Researcher: The target is a ribosomal-protein-alanine N-acetyltransferase from Roseobacteraceae: MTADQMAHIHAAAFVQERGWTADEFTQLLGQKFVHPFTTEGGFALTRTLAGESELLTLAVSPLFQRHGIARSLLATWLAAVRSEADVAFLEVAADNHAAIALYQSAGFTRSGLRKAYYARNDATAVDAVLMSHALTRG

The starting design is an antibody Fv, numbered sequentially along each chain: VH: EVKLDETGGGLVQPGRPMKLSCVASGFSIYFDDMNWVRQSPEKGLEWVAQIFGFRGRAETYYSDSVKGRFTISRDDSKSSVYLQMNNLRAEDMGIYYCTSERHLRYYWGQGTLVTVSA VL: DVVMTQTPLSLPVSLGDQASISCRSSQSVDDSYGISYLHWYLQKPGQSPKLLIYKASDRFSGVPDRFSGSGSGTDFTLKISRVEAEDLGVYFCSQTFDYPYTFGGGTKLEIK

This is the structural model for those sequences.
């Protein structure tokens, strides 16, 4: 999956905010410790260092939207990082109830809040919910 | 290796400006909230300013002691954060640390010394 | 402003002792979900502060098990079960619940 494909999928998946550009994905993919997990129609971009793993974004094309793709990307990420990390974490907009439910079903719990953090087109900013998942190295 | 390096400190006369820089190495600060924190013998550790990461639209916050005089900014393409300090006062003297925040976890640079003396 | 008060200011110990440091905030630093925005740092001579514990009780990556944090609301404790030479320095608590973010005055852990 190319940076151009990631930018396209991201823009289509995140309609309430600015989609990330292909140049931004190129910069991120060039970073040490950044690792993509990809499947047809979706990807997860992650960063793992210092015993911690972070989900930077998870995007699934509307043309491929099924619960199975996002859940499969999460499972692949968590399985891959269990040998390297003690904790996985992410941030999610407080109004993204479907994503919060998905992350909770994957073992994530609330671990903090950032007030008025995510910008919204033509609307008041929303809180960011911080979520974490303890990992057992094995 | 993850590293934050502050530069730009030194001796400055009261009323004069100074600009501090902080460069991140080994990681992207794009999503991180960035802070300046200063330390002096008289006041200890004192939070100065914050700039939100990309998702927070780079919103800025300042302690009351520096509002109107200091400006925090970032250039994510250079993995850099800046503190423009205008009208410096003796009470601004200290070691200035850049911090990177990720999920309530903080990484600190080694600091740069700012001395304000006539 | 949320005032952070640390006690004691100086804590002389022998190597191998337990150590306990208190941090009290002038108002609660907990959110409605019970998350404490209270963090502990160690600053060794000539170094910047290093994070030990975040959210009152979560050990930062690479921090030894002999460090533990506890407390909620306004009263927080950092404990070291067996002090080693590398643990000597100044300990700070910090809150990031409300602006301005504030720090305790420090506790110097030193050899008797």
């Amino acid at each position: 999956m190319t940076a151009d494909q990631m930018a396209h999928i991201h823009a289509a998946a995140f309609v309430q905010e600015r989609g990330w550009t292909a140049d931004e994905f190129t910069q991120l993919l060039g970073q040490k410790f950044v690792h993509p997990f990809t499947t047809e129609g979706g990807f997860a971009l992650t960063r793992t260092l210092a015993g911690e793993s972070e989900l930077l974004t998870l995007a699934v094309s509307p043309l491929f939207q099924r619960h199975g793709i996002a859940r499969s990307l999460l499972a692949t990420w968590l399985a891959a990082v269990r040998s390297e990390a003690d904790v996985a974490f992410l941030e999610v907009a407080a109004d993204n109830h479907a994503a919060i439910a998905l992350y909770q079903s994957a073992g994530f719990t609330r671990s903090g809040l950032r007030k008025a953090y995510y910008a919204r087109n033509d609307a008041t900013a929303v809180d960011a919910v911080l979520m974490s998942h303890a990992l057992t190295r094995g | 290796e993850v590293k934050l390096d502050e530069t730009g400190g030194g001796l400055v006369q009261p009323g004069r400006p100074m600009k501090l820089s902080c460069v991140a190495s080994g990681f992207s600060i794009y999503f991180d909230d960035m802070n300046w924190v200063r330390q002096s013998p008289e006041k200890g550790l004192e939070w100065v300013a914050q700039i939100f990461g990309f998702r927070g639209r780079a919103e800025t916050y300042y302690s009351d002691s520096v509002k109107g005089r200091f400006t925090i900014s970032r250039d994510d393409s250079k993995s850099s954060v800046y503190l423009q300090m205008n009208n410096l006062r003796a009470e601004d003297m200290g070691i200035y640390y850049c911090t990177s925040e990720r999920h309530l976890r903080y990484y600190w640079g080694q600091g740069t010394l700012v001395t304000v003396s006539a | 402003d949320v005032v952070m008060t640390q006690t004691p200011l100086s804590l002389p110990v022998s190597l191998g002792d337990q150590a306990s440091i208190s941090c009290r905030s002038s108002q609660s630093v907990d959110d409605s979900y019970g998350i404490s925005y209270l963090h502990w740092y160690l600053q060794k001579p000539g170094q910047s502060p290093k994070l030990l514990i975040y959210k009152a009780s979560d050990r930062f990556s690479g921090v030894p098990d002999r460090f533990s944090g506890s407390g909620s609301g306004t009263d927080f404790t950092l404990k070291i079960s067996r002090v080693e030479a590398e643990d000597l320095g100044v300990y700070f608590c910090s809150q990031t619940f409300d602006y301005p973010y504030t720090f305790g005055g420090g506790t110097k852990l030193e050899i008797k």

How does it sit?

Modeller: Every structure and binding outcome here is computed, not measured. Heavy CDR-H1 lies against target Trp20, Leu28 and Arg47, CDR-H2 against Tyr117 and Tyr118, and CDR-H3 across Glu52, Phe89 and Leu130. The light chain mainly meets target Arg110 to Leu113.

Researcher: How do heavy tyrosine 30 to phenylalanine and phenylalanine 54 to glutamine affect the bound state?

Modeller: They are predicted to stabilise it, and this mutant becomes the working design. Position 30 trades a hydrogen bond to target Glu24 for packing against Trp20, Glu24 and Leu28. Position 54 stops leaning on target Arg18 and Trp20 and hydrogen-bonds to Arg18. Each seems suited to its surroundings, though neither is tested alone.

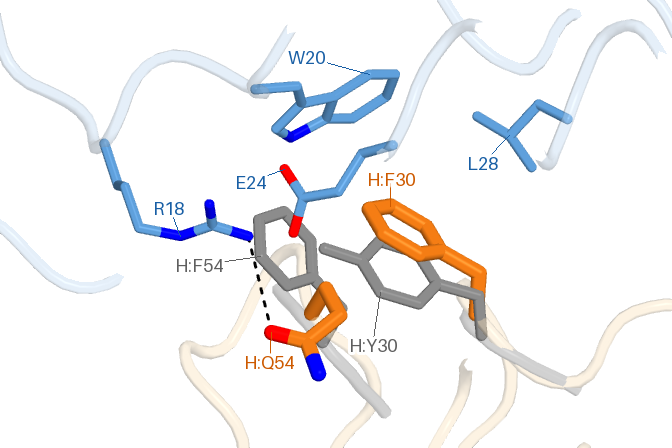
Heavy tyrosine 30 to phenylalanine and phenylalanine 54 to glutamine, old side chains gray and new orange, with target Arg18, Trp20, Glu24 and Leu28 in blue. Here and below, any dashes link polar atoms that lie close in one sampled model; the text follows the consensus of the predictions, so the two can differ.

Researcher: What do heavy phenylalanine 27 to valine and glycine 53 to aspartate do to the interaction?

Modeller: They loosen it greatly in the prediction. Val27 reaches target Leu49, where the ring only grazed Gln31 and Arg47. Asp53 hydrogen-bonds to target Tyr117, as glycine's backbone did, but heavy Asp33 loses that tyrosine, perhaps crowded out.

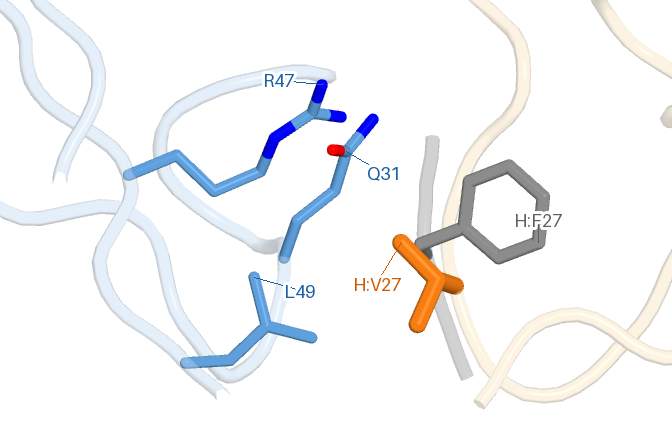
Heavy phenylalanine 27 to valine, with target Gln31, Arg47 and Leu49.

Researcher: With heavy aspartate 32 to glycine and arginine 55 to glycine, how does binding compare?

Modeller: It is predicted to be worse than the working design's. Position 32 loses its salt bridge to target Arg47. Position 55 loses salt bridges to target Glu54 and Glu91, its hydrogen bond to the Leu56 backbone and most of its contact with Tyr117 and Tyr118. Either could be responsible.

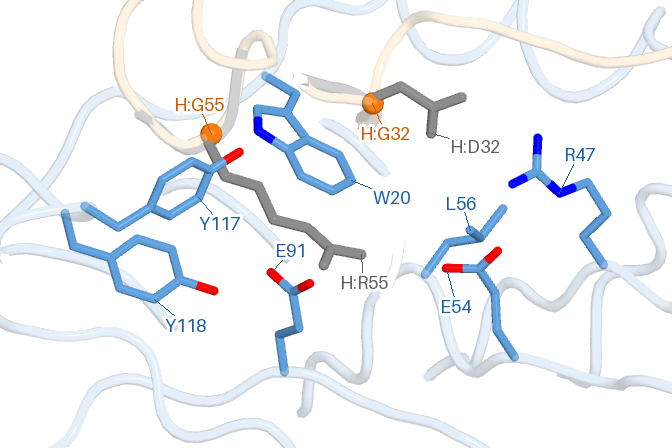
Heavy aspartate 32 to glycine and arginine 55 to glycine, with target Arg47, Glu54, Glu91 and Tyr117.

Researcher: Does heavy phenylalanine 27 to leucine with arginine 105 to glycine gain or lose affinity?

Modeller: It loses much of its predicted affinity. Leu27 settles against target Arg47, but Gly105 gives up the arginine's salt bridge to target Glu52 and its contact with Phe89. That loss is a plausible cause, though not isolated.

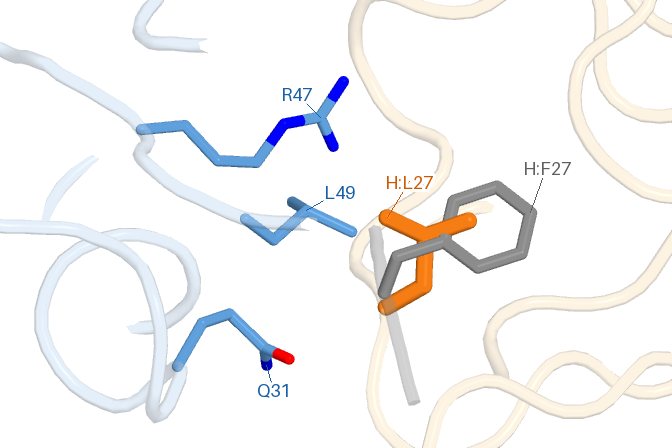
Heavy phenylalanine 27 to leucine, with target Gln31, Arg47 and Leu49.

Researcher: What is the impact of heavy phenylalanine 31 to asparagine?

Modeller: The modelled bound state is stabilised, and the substitution joins the working design. The ring lay against target Trp20, Leu28 and Leu56. Asparagine keeps touching Leu56 and hydrogen-bonds to its backbone, suggesting that a well-placed polar group is worth more here than hydrophobic bulk.

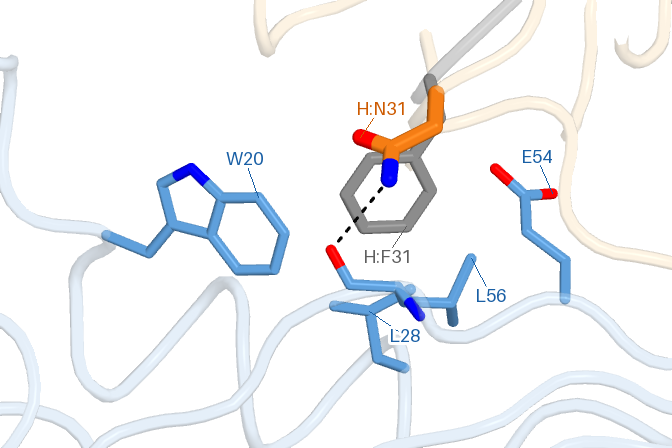
Heavy phenylalanine 31 to asparagine, with target Trp20, Leu28, Glu54 and Leu56.

Researcher: What does heavy glycine 53 to lysine do to the interaction?

Modeller: It is predicted to loosen it sharply. Lysine forms a salt bridge with target Glu91 and rests on Tyr117, but glycine's backbone hydrogen bond to Tyr117 goes. Heavy Asn31 and Arg55 both lose their bonds to the target Leu56 backbone, so a side chain here probably displaces its neighbours.

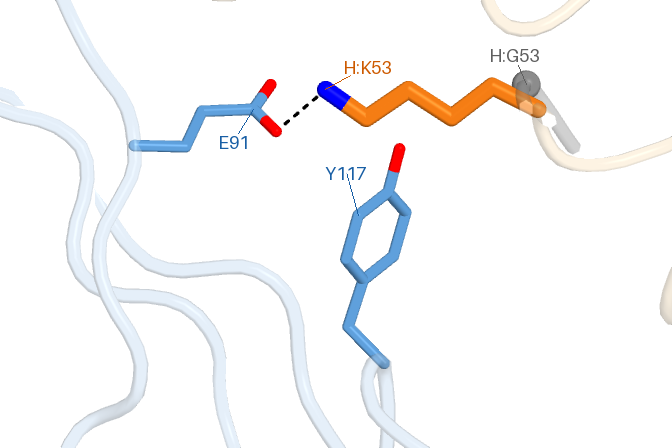
Heavy glycine 53 to lysine, with target Glu91 and Tyr117.

Researcher: How does the mutant with heavy phenylalanine 30 to tyrosine and histidine 103 to glutamate compare?

Modeller: It is expected to bind far worse than the working design. Tyr30 regains the hydrogen bond to target Glu24 and still touches Trp20 and Leu28. Glu103 keeps target Phe89, Ser111 and Leu130 but loses histidine's backbone bonds to Leu90 and Met131. This largely hydrophobic patch may suit a carboxylate poorly.

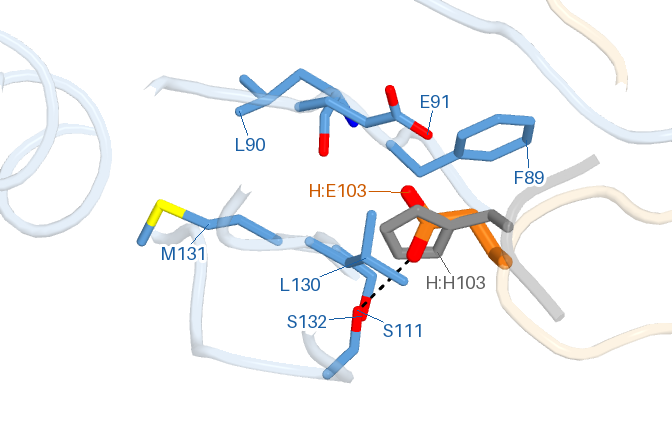
Heavy histidine 103 to glutamate, with target Phe89, Leu90, Ser111, Leu130 and Met131.

Researcher: Is affinity gained or lost with heavy phenylalanine 30 to glutamate and aspartate 33 to glutamate?

Modeller: Predicted affinity falls steeply. Glu30 merely brushes target Leu28, abandoning the ring's contacts with Trp20 and Glu24. Glu33 keeps target Tyr117 and touches Arg114, but without aspartate's salt bridge. Preserving a charge need not preserve its geometry.

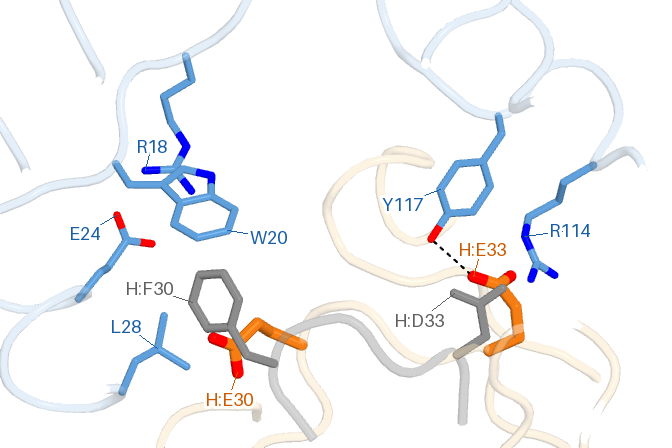
Heavy phenylalanine 30 to glutamate and aspartate 33 to glutamate, with target Trp20, Leu28, Arg114 and Tyr117.

Researcher: How do heavy asparagine 31 to tyrosine and leucine 104 to tyrosine affect the bound state?

Modeller: They strongly destabilise it in the model. Tyr31 lies against target Trp20 and Leu56 but lacks asparagine's backbone bond. Tyr104 keeps target Leu130, adding Gly112 and a hydrogen bond to the Leu113 backbone. The contacts don't readily explain so large a drop.

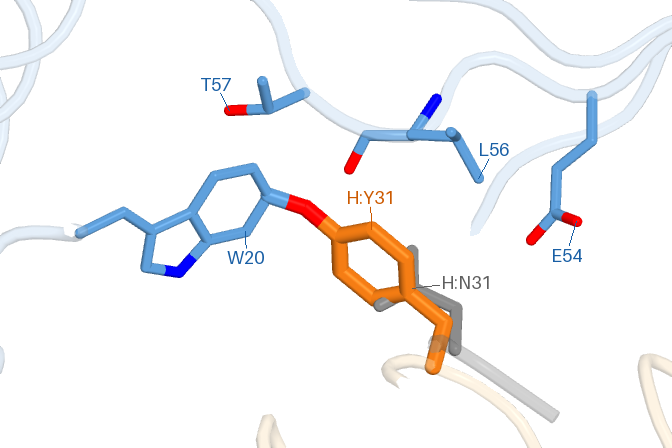
Heavy asparagine 31 to tyrosine, with target Trp20, Glu54 and Leu56.

Researcher: What happens to the interaction with heavy arginine 55 to glutamate?

Modeller: The predicted interaction becomes much looser. Glutamate still touches target Tyr117 and Tyr118, even hydrogen-bonding to the latter, but loses the Leu56 backbone bond and sits near Glu91. Repulsion in this acidic region is a likely reason.

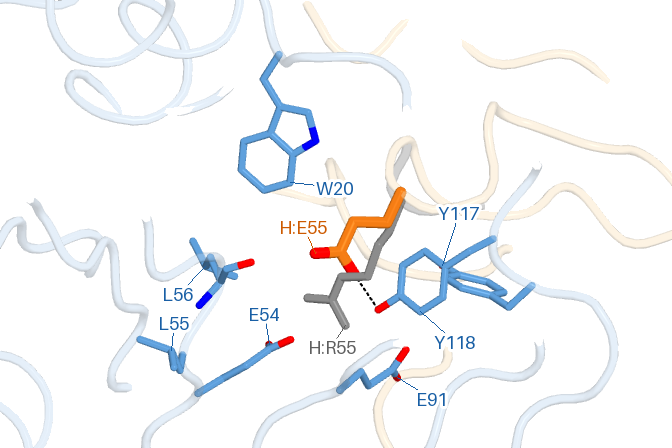
Heavy arginine 55 to glutamate, with target Glu54, Leu56, Glu91 and Tyr118.

Researcher: How does binding compare after heavy asparagine 31 to aspartate?

Modeller: It is predicted to be far worse than the working design's. Aspartate has nearly the same shape, but cannot donate the side-chain hydrogen bond, and contact with target Leu56 disappears. Its charge also lands near target Glu54 and Glu91, which probably repel it.

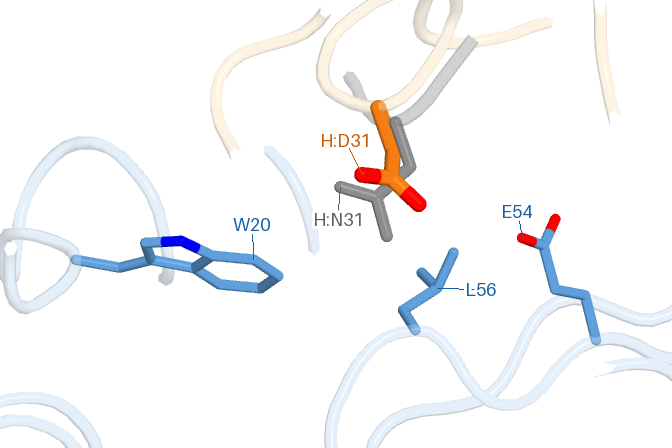
Heavy asparagine 31 to aspartate, with target Trp20, Glu54 and Leu56.

Researcher: Does heavy phenylalanine 52 to histidine with glutamate 101 to aspartate gain or lose affinity?

Modeller: It gains predicted affinity, and both substitutions enter the working design. His52 keeps the ring contact with target Tyr117 but leaves Arg114. Asp101 forms a salt bridge with that arginine, which glutamate was only grazing in the previous working design. The shorter acid may fit better, but the credit cannot be divided.

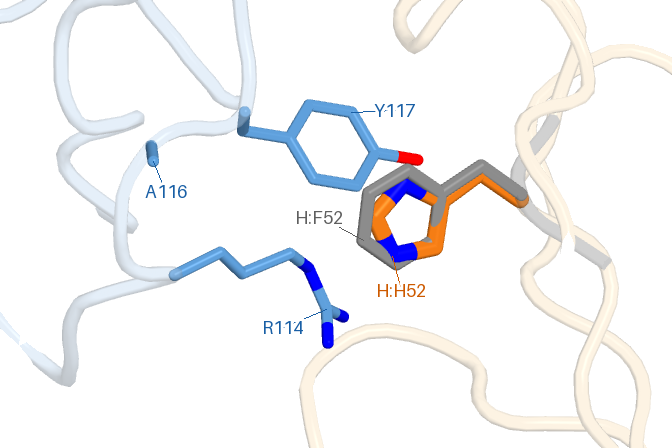
Heavy phenylalanine 52 to histidine, with target Arg114, Ala116 and Tyr117.

Researcher: What is the impact of heavy glycine 56 to isoleucine and aspartate 101 to glycine?

Modeller: The computed bound state is greatly destabilised. Ile56 presses against target Tyr117 and Tyr118, where glycine made little contact, while Gly101 forfeits the Arg114 salt bridge. The pose shifts, and heavy Asn31 loses its backbone bond to target Leu56. Added bulk, lost charge or both may be responsible.

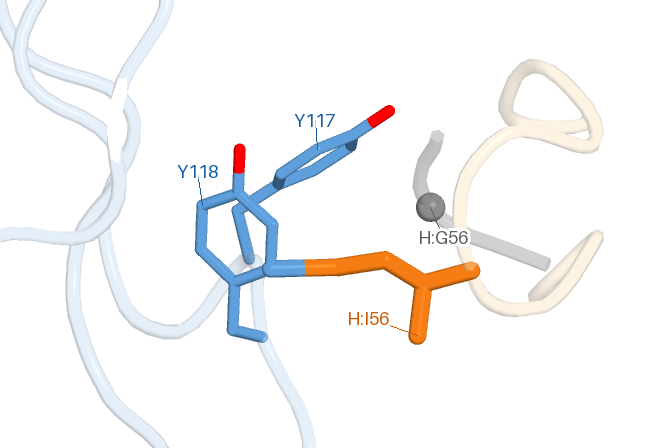
Heavy glycine 56 to isoleucine, with target Tyr117 and Tyr118.

Researcher: What do heavy glycine 53 to glutamate and light phenylalanine 97 to aspartate do to the interaction?

Modeller: They are predicted to loosen it markedly. Glu53 replaces glycine's backbone bond to target Tyr117 with one of its own, but brings negative charge near Glu91. Light Asp97, in CDR-L3, loses the backbone bond to target Lys115. Mutants with either charge at heavy 53 fare badly, which suggests a shortage of room.

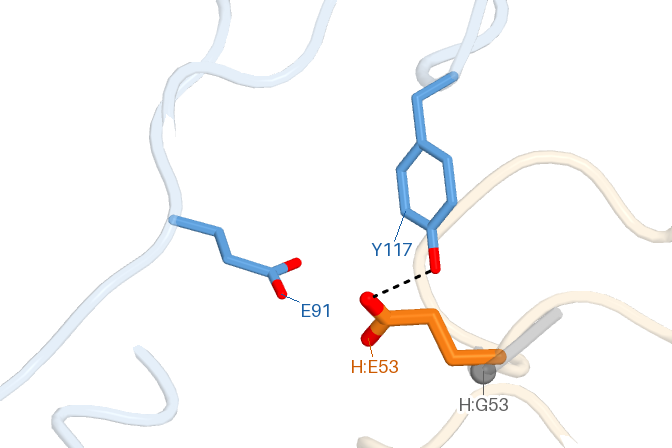
Heavy glycine 53 to glutamate, with target Glu91 and Tyr117.

Researcher: How does the mutant with heavy phenylalanine 30 to leucine and aspartate 33 to glutamate compare?

Modeller: It is expected to bind far worse than the working design. Leu30 keeps target Trp20 and Glu24 but misses Leu28, and Glu33 again loses the Arg114 salt bridge. Both Glu33 mutants also change position 30, so the blame remains uncertain.

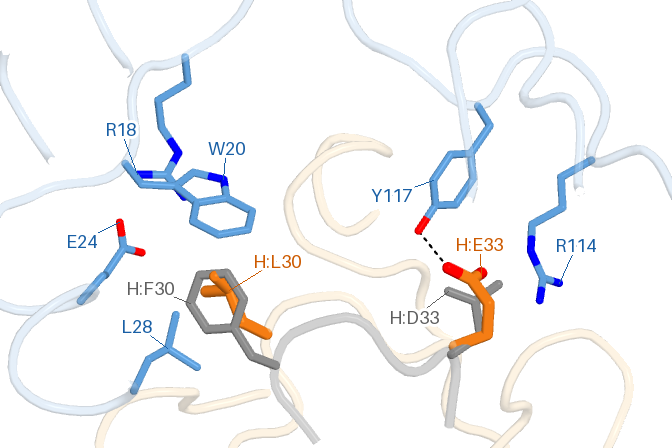
Heavy phenylalanine 30 to leucine and aspartate 33 to glutamate, with target Trp20, Leu28, Arg114 and Tyr117.

Researcher: Which design is best overall?

Modeller: The one carrying heavy Phe30, Asn31, His52, Gln54 and Asp101, with the light chain unchanged. It has a confidently modelled interface and is predicted to bind far better than the start: VH: EVKLDETGGGLVQPGRPMKLSCVASGFSIFNDDMNWVRQSPEKGLEWVAQIHGQRGRAETYYSDSVKGRFTISRDDSKSSVYLQMNNLRAEDMGIYYCTSDRHLRYYWGQGTLVTVSA VL: DVVMTQTPLSLPVSLGDQASISCRSSQSVDDSYGISYLHWYLQKPGQSPKLLIYKASDRFSGVPDRFSGSGSGTDFTLKISRVEAEDLGVYFCSQTFDYPYTFGGGTKLEIK

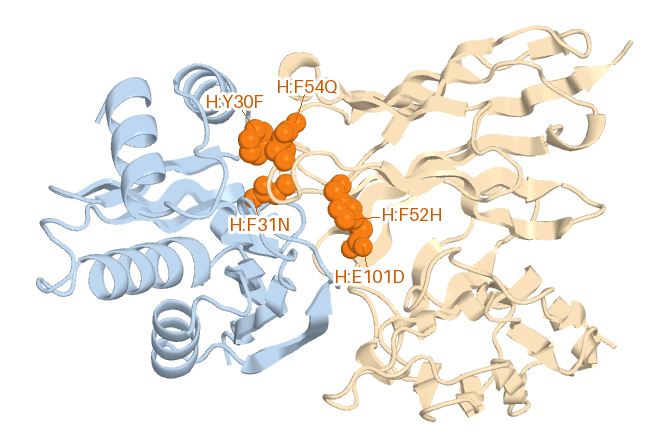
The whole final complex, target pale blue and binder pale orange, with side chains that differ from the start as orange spheres.

Researcher: What does this target want from a binder?

Modeller: Single substitutions give the clearest evidence. The predictions favor a small, neutral hydrogen-bond donor at heavy 31 for the target Leu56 backbone, glycine at heavy 53 beside target Tyr117, and arginine at heavy 55 facing target Glu54 and Glu91.

Less certainly, they favor heavy Phe30 against target Trp20 and Leu28, heavy Gln54 at target Arg18, and heavy His52 on target Tyr117. They also favor short acids at heavy 33 and 101 for target Arg114, heavy Asp32 for target Arg47, heavy His103 by target Phe89 and Met131, and heavy Arg105 for target Glu52.

They argue against negative charge at heavy 31 or 55, charged side chains at heavy 53, and replacing salt-bridging residues with glycine. A new contact is unlikely to help if it costs its neighbours theirs.